Student: The target is Ecm15p from Desulfurella, possibly one domain of it: MAVCGITVIPIGTSSPSVSACIAKVVSLIKESSFKVMPTPIGTAIEGELEEILKLIPKVRDTIYSEGLNRVVMNVYIDERNDKQLTLKGKMESLENKLGGKV

The starting nanobody is: EVQLLESGGGLVQPGGSLRLSCAASGFTFSFYAMSWVRQAPGKGPEWVSAIIPDGSDKDYADSVKGRFTISRDNSKNTLYLQMNSLRAEDTAVYYCAKIVQFFWDYFDYRGQGTLVTVSS

Predicted complex (target, then binder):
């Protein structure tokens, strides 16, 4: 199990149809059954690394289907083999240290 | 709330130069790619340029390559567009825009814009 941060930067968007491009990417991610959470540095996705990596070209293809010719993506990967990482566990640990929900 | 305030437009002769600025507030500017979009009278919007969050990479529409330079100063929350060798077809209202990068994020497409007129 990995926790990945993904930033998707479509290049060349000029119109309100940008919302449609992003909506298709969101739908793709929802269909993948990954656990997804917002973070300050991007979209956090929890799942098996190999399956998360398969998602990346599908996001690219979705953006290209909207008529764009370039996308920049940043992928941050956090994985360890000695215990399980979860997005919920990371947020709960922060909340406990701050004495409540943030 | 997200605010984008464009400035630096004006009347300029063909071949002239202008530098546009965009003051950003209401979001963490350094996390977002930014773009310039322009809209000529009676036309649809046209993408001009984009710059990634740390400023290390940029891209341009073919119509402006070699003449326009996008830049950003993350310490001042400001986006810039240096426009050189201006032509009549560059006449437009220029908008800066925050590029949507996260699926929960609302794209605050543009501010009110700044008018650039290239005319003798």
């Amino acid at each position: 199990m990995a926790v990945c941060g993904i930033t998707v930067i479509p290049i060349g968007t000029s119109s309100p149809s940008v919302s449609a491009c992003i909506a298709k990417v969101v739908s793709l991610i929802k269909e993948s059954s990954f656990k997804v959470m917002p973070t300050p540095i991007g979209t956090a996705i929890e799942g098996e690394l190999e399956e998360i990596l398969k998602l990346i070209p599908k996001v690219r293809d979705t953006i290209y289907s909207e008529g764009l010719n370039r996308v920049v993506m940043n992928v941050y990967i956090d994985e360890r083999n000695d215990k399980q990482l979860t997005l919920k566990g990371k947020m709960e640990s922060l909340e406990n240290k701050l004495g409540g929900k943030v | 709330e997200v605010q984008l305030l464009e400035s630096g437009g004006g009347l300029v002769q063909p071949g002239g130069s202008l530098r546009l600025s965009c003051a950003a507030s209401g979001f963490t500017f350094s996390f977002y790619a930014m773009s310039w979009v322009r809209q000529a009278p009676g036309k649809g919007p046209e993408w001009v340029s984009a710059i990634i969050p740390d400023g290390s990479d940029k891209d341009y529409a073919d119509s402006v390559k070699g003449r326009f330079t996008i830049s950003r100063d993350n310490s001042k929350n400001t986006l810039y567009l240096q426009m050189n060798s201006l032509r009549a077809e560059d006449t437009a209202v220029y908008y800066c825009a925050k590029i949507v990068q996260f699926f929960w994020d609302y794209f605050d497409y543009r501010g009110q814009g700044t008018l650039v007129t290239v005319s003798s």

Where do they meet?

Tutor: Numbering sequentially along each chain, the binder's CDR3 covers a hydrophobic surface including target helix residues V18, I22 and V26 and strand residues T7, I9 and T43. In CDR2, D57 and D59 form salt bridges with target R70, while framework W47 lies against target I11 to S14. All structures and outcomes here are computed, with no measurements behind them.

Student: Binder K58 only grazes target R70. Does K58W sacrifice binding strength?

Tutor: No, predicted strength is preserved, and the start remains the parent, our best design so far. W58 hydrogen-bonds to R70 through its backbone, so the ring probably adds little.

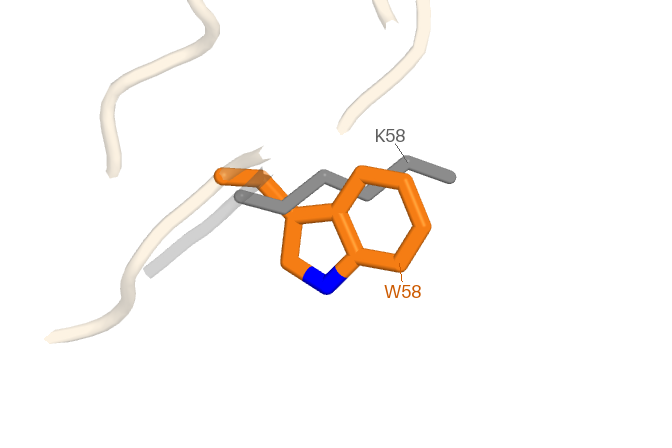
K58W, with no target residue near enough to draw; close-ups show old side chains in gray, new ones in orange and target residues in blue. Each close-up shows one of several predicted models, with close polar atoms joined by dashes; the text follows the consensus of the predictions, so the two can differ.

Student: Binder W104 rests on target P38, T39, G42 and T43. How's binding affected by W104I?

Tutor: It isn't, really, in the prediction, so the parent stays. I104 meets target T7, while binder F102 trades target G42 for V8, P10 and I22, perhaps offsetting the lost ring.

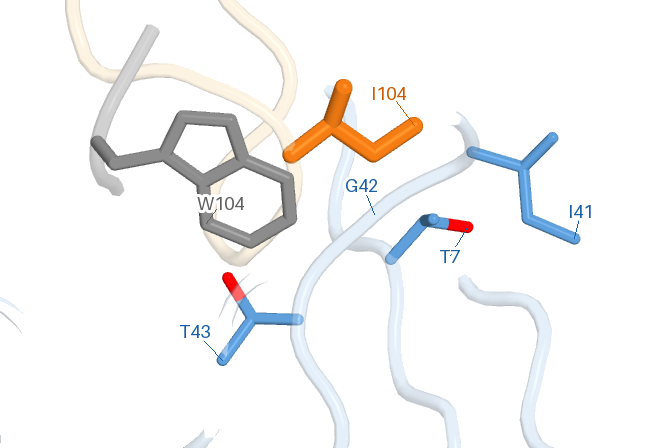
W104I near target T7, I41, G42 and T43, with the old binder laid onto the new pose.

Student: Binder F102 touches target T7, I41 and G42. Does F102Y compromise binding relative to the parent?

Tutor: No, it's predicted to match the parent, which stays. Y102 loses T7, but new backbone hydrogen bonds from binder P45 and F103 to target S14 and T43 may compensate.

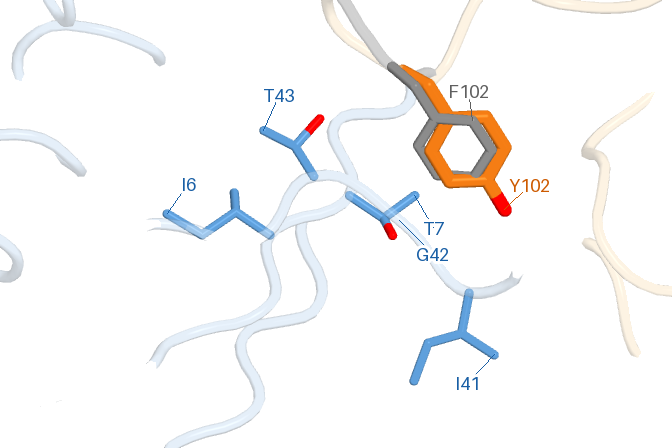
F102Y beside target T7, I41, G42 and T43.

Student: Besides F102, there's binder V100, on target V18 and I22, and binder Y32, with no steady contact. Would ordering Y32S/V100P/F102I give me a better binder?

Tutor: Yes, a better predicted binder, and our new parent. S32 stays free and P100 keeps both contacts. I102 meets target V8, I22 and V25, and its backbone bonds to T43. Binder F103 and D108 gain contacts, though Q101 loses some. Proline may stiffen the loop while isoleucine fits between helix and strand, but neither can take sole credit.

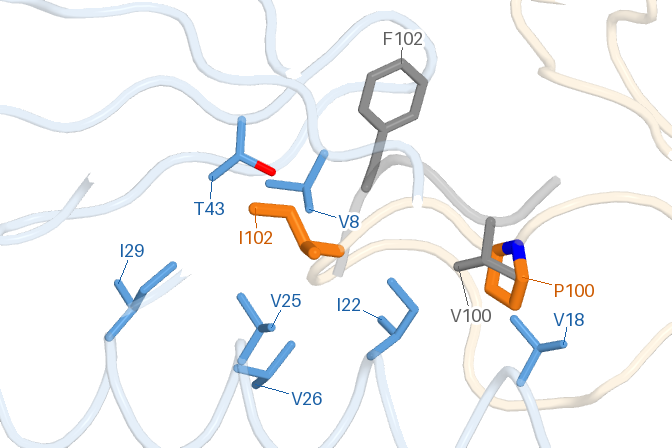
F102I and V100P among target V8, V18, I22, V25 and T43.

Student: Binder I99 sits on target I9 and P10. Sort I99L: stronger binder, weaker binder or no change.

Tutor: Far weaker, as modelled, with no reliable pose. Leucine is similarly hydrophobic, so isoleucine's branching near the backbone may matter.

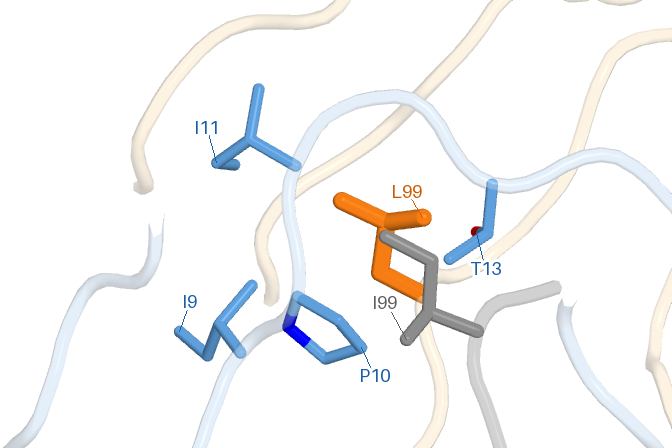
I99L beside target I9, P10, I11 and T13.

Student: Binder I102 nestles against target V8, I22, V25 and T43. Is I102P harmful or helpful to the complex?

Tutor: Helpful, by prediction, and this mutant becomes the parent. P102 keeps the first three contacts and the backbone bond to T43, while binder D108 adds a hydrogen bond to target S17. Proline plausibly holds the loop in its bound shape.

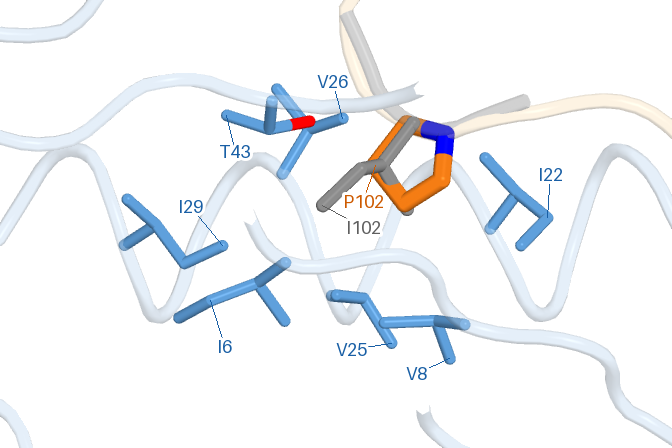
I102P among target V8, I22, V25 and T43.

Student: In that same pocket, does P102E sacrifice binding strength?

Tutor: Yes, predicted strength falls steeply, and no dependable pose emerges. Burying a charge among hydrophobic side chains is probably costly.

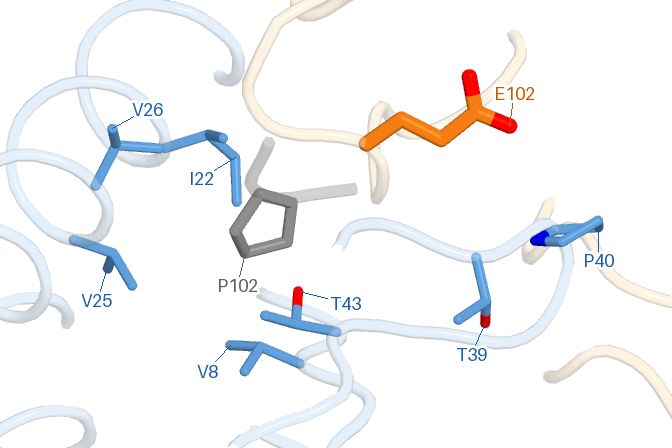
P102E laid onto the parent's pose, near target V8, I22, V25 and T43.

Student: Binder D57 pairs with target R70, P102 occupies the pocket, and binder F103 spans target V26, I29, K30, V36, P38 and T43. How's binding affected by D57I/P102A/F103G?

Tutor: Very negatively, in the prediction, with no trustworthy pose. Removing a salt bridge, a rigid proline and a broad aromatic contact could each contribute.

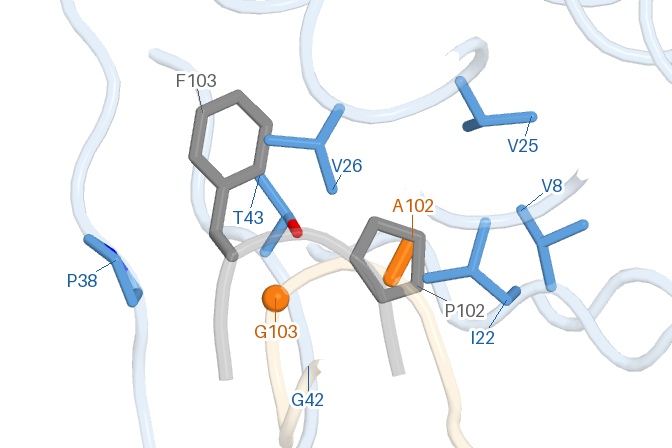
P102A and F103G near target V8, I22, V26 and P38.

Student: Binder W104 now touches target P38, T39 and P40. Does W104I compromise binding in this parent?

Tutor: No, it's a predicted improvement, and is carried forward. I104 touches target P38 and G42, and binder Q101 gains target T7 and V8, though a few contacts elsewhere go. This swap is neutral in the starting design, so the smaller side chain seems to suit the remodelled loop.

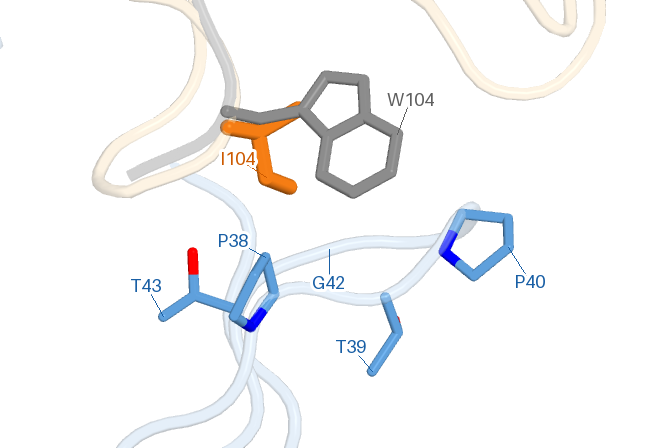
W104I beside target P38, T39, P40 and G42.

Student: Binder K58 still grazes target R70. Would ordering K58W give me a better binder now?

Tutor: No, an equivalent one is expected, so the parent stays. Again its bond to R70 uses the backbone, suggesting little role for the side chain.

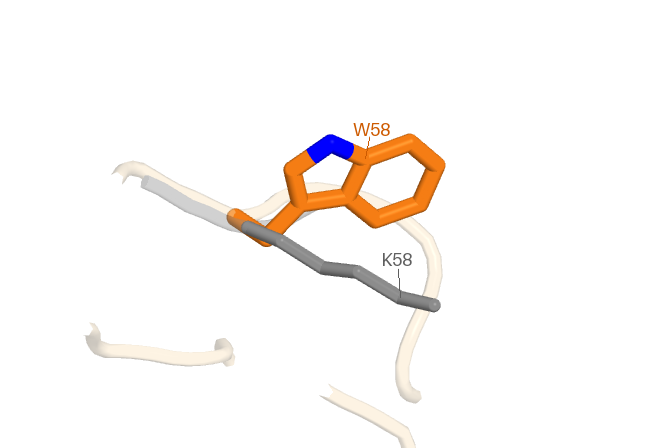
K58W, with no target residue close enough to draw.

Student: Binder P102 still contacts target V8, I22 and V25. Is P102M stronger, weaker or no change?

Tutor: Weaker, as computed. M102 touches target I6, V8, I29 and T43, but the backbone bond to T43 goes, as does binder Q101's hold on target T7 and V8. The longer, flexible residue may unsettle its neighbour.

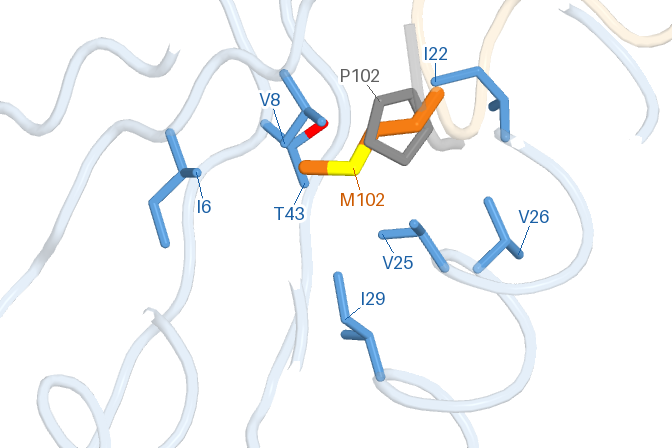
P102M among target I6, V8, I29 and T43.

Student: Binder Q101 touches target T7 and hydrogen-bonds to V8's backbone, while binder Y106 brushes target S19. Is Q101F/P102M/Y106L harmful or helpful?

Tutor: Very harmful, by prediction, leaving no convincing pose. It fares worse than P102M alone, possibly because phenylalanine can't make glutamine's hydrogen bond, though Y106L may contribute.

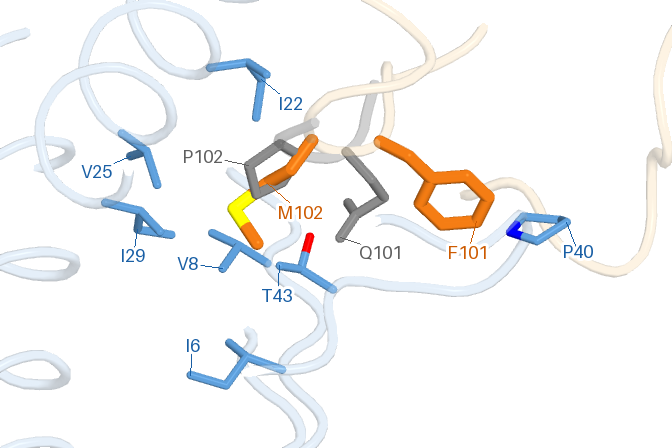
P102M and Q101F near target V8, I22, P40 and T43.

Student: Beyond the P102 pocket, binder I104 touches target P38 and G42, and binder D108 hydrogen-bonds to target S17 and S19. Does P102L/I104Y/D108L sacrifice strength?

Tutor: Yes, a great deal of predicted strength. L102 stays in the pocket, reaching target I63 and bonding to V8 instead of T43. Y104 moves to target T39 and P40, and L108 to T13. Losing the serine bonds and adding bulk may both hurt.

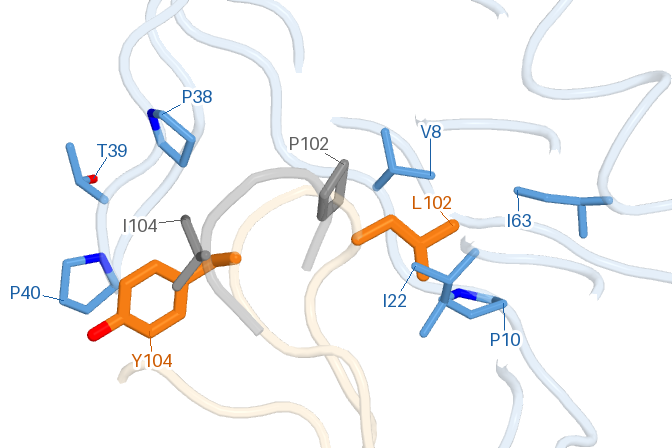
P102L and I104Y near target V8, I22, T39, P40 and I63.

Student: Binder P53, K58 and F107 only skim target I9, R70 and S19, respectively. How's binding affected by P53Q/K58W/F107K?

Tutor: Positively, as modelled, making this the parent. Q53 lightly touches target T7, I9 and N74, W58 makes its backbone bond, and K107 still skims S19. Binder I52 gains target V72. These modest changes don't clearly explain the gain, and K58W alone is neutral in earlier parents.

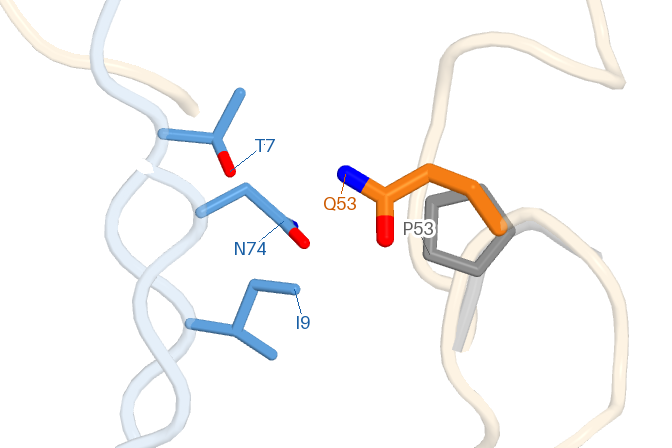
P53Q beside target T7, I9 and N74.

Student: Binder P100 rests on target V18 and S19, with P102 in its pocket and D108 on the serines. Does P100I/P102K/D108Y compromise binding?

Tutor: Yes, severely, in the prediction, and the pose shifts. I100 makes only glancing contacts, K102 moves to target G42, and Y108 to target S15 and P16. Lysine probably suits the pocket poorly, but both prolines and the serine bonds disappear too.

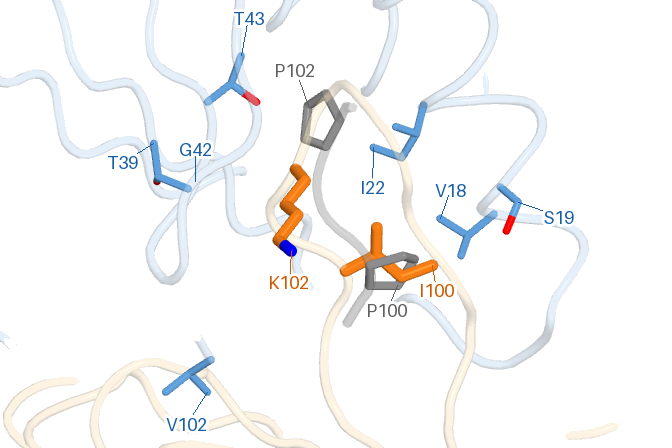
P102K and P100I near target V18, S19, I22 and G42.

Student: Binder F31 touches target P40 and I41, binder I52 meets target I9 and V72, and binder F103 covers target V26, I29, K30, V36 and T43. Would ordering F31W/I52L/F103L give me a better binder?

Tutor: No, a worse one is predicted. W31 and L52 keep their partners, but L103 retains only V26 and V36, making it the likeliest cause.

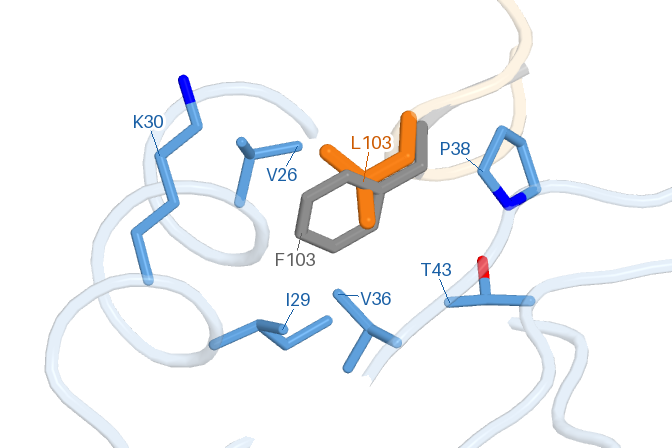
F103L among target V26, I29, K30, V36, P38 and T43.

Student: F31L/W58D/F103L changes two of those positions, plus binder W58, backbone-bonded to target R70. Stronger, weaker or no change?

Tutor: Weaker, by prediction. L31 loses target P40, D58 keeps the bond, and L103 again covers less. That points toward F103L, though neither mutant isolates it.

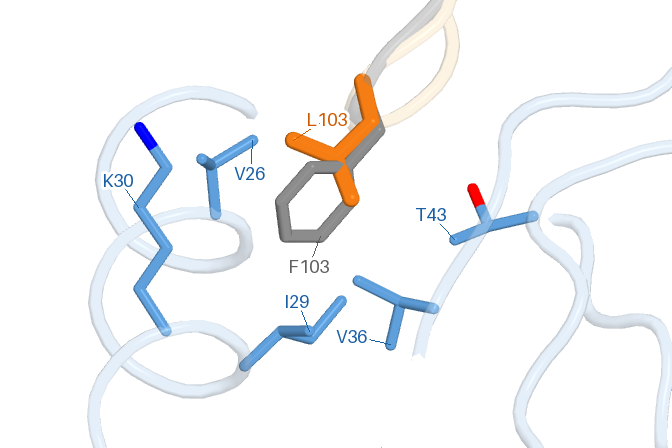
F103L beside target V26, I29, K30, V36 and T43.

Student: With binder P100 on target V18 and S19, is P100A harmful or helpful?

Tutor: Very harmful, as computed. A100 merely brushes target V8, V18 and I22, and binder I52 loses target V72. Proline probably supplies both packing and loop shape.

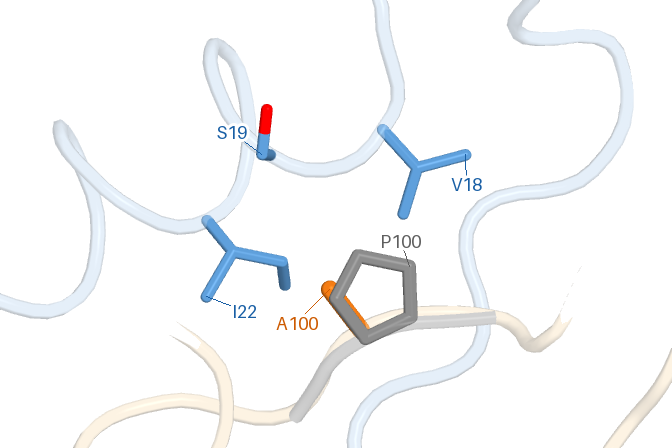
P100A beside target V18, S19 and I22.

Student: Binder F31 and P100 sit as before, and K107 grazes target S19. Does F31Y/P100Y/K107E sacrifice strength?

Tutor: Yes, predicted strength drops sharply. Y31 keeps target P40 and I41, Y100 touches target V18 and I22, and E107 has no steady partner. Binder D108 loses its bonds to target S17 and S19's backbone. Replacing proline may distort the loop, though the charge reversal could also matter.

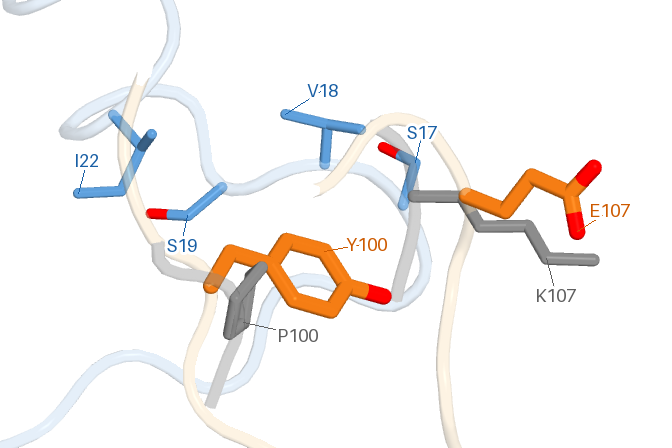
P100Y and K107E near target S17, V18, S19 and I22.

Student: Which design is best overall?

Tutor: The one carrying Y32S/P53Q/K58W/V100P/F102P/W104I/F107K, with a confidently modelled interface and far better predicted binding than the start: EVQLLESGGGLVQPGGSLRLSCAASGFTFSFSAMSWVRQAPGKGPEWVSAIIQDGSDWDYADSVKGRFTISRDNSKNTLYLQMNSLRAEDTAVYYCAKIPQPFIDYKDYRGQGTLVTVSS

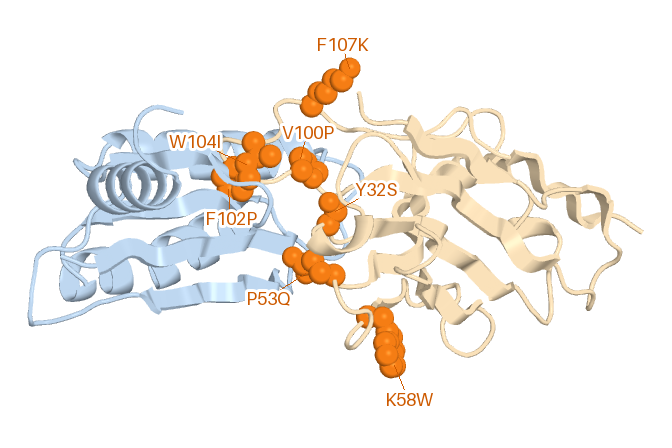
The final complex, with the target pale blue, the binder pale orange and side chains that differ from the start as orange spheres.

Student: So what does this target want from a binder?

Tutor: The predictions favor a compact, largely hydrophobic CDR3: isoleucine at 99 on target I9, proline at 100 on target V18, and proline at 102 among target V8, I22 and V25. With those prolines, isoleucine beats tryptophan at 104.

On less direct evidence from combined swaps, they favor phenylalanine at 103 for its broad reach, glutamine at 101 to bond with target V8's backbone, and aspartate at 108 for target S17 and S19. Around this core, binder F31, W47 and I52 supply packing, and D57 and D59 pair with target R70. Position 58 accepts either lysine or tryptophan.

The predictions argue against leucine at 99, replacing the proline at 100, charged or long side chains at 102, and shrinking 103.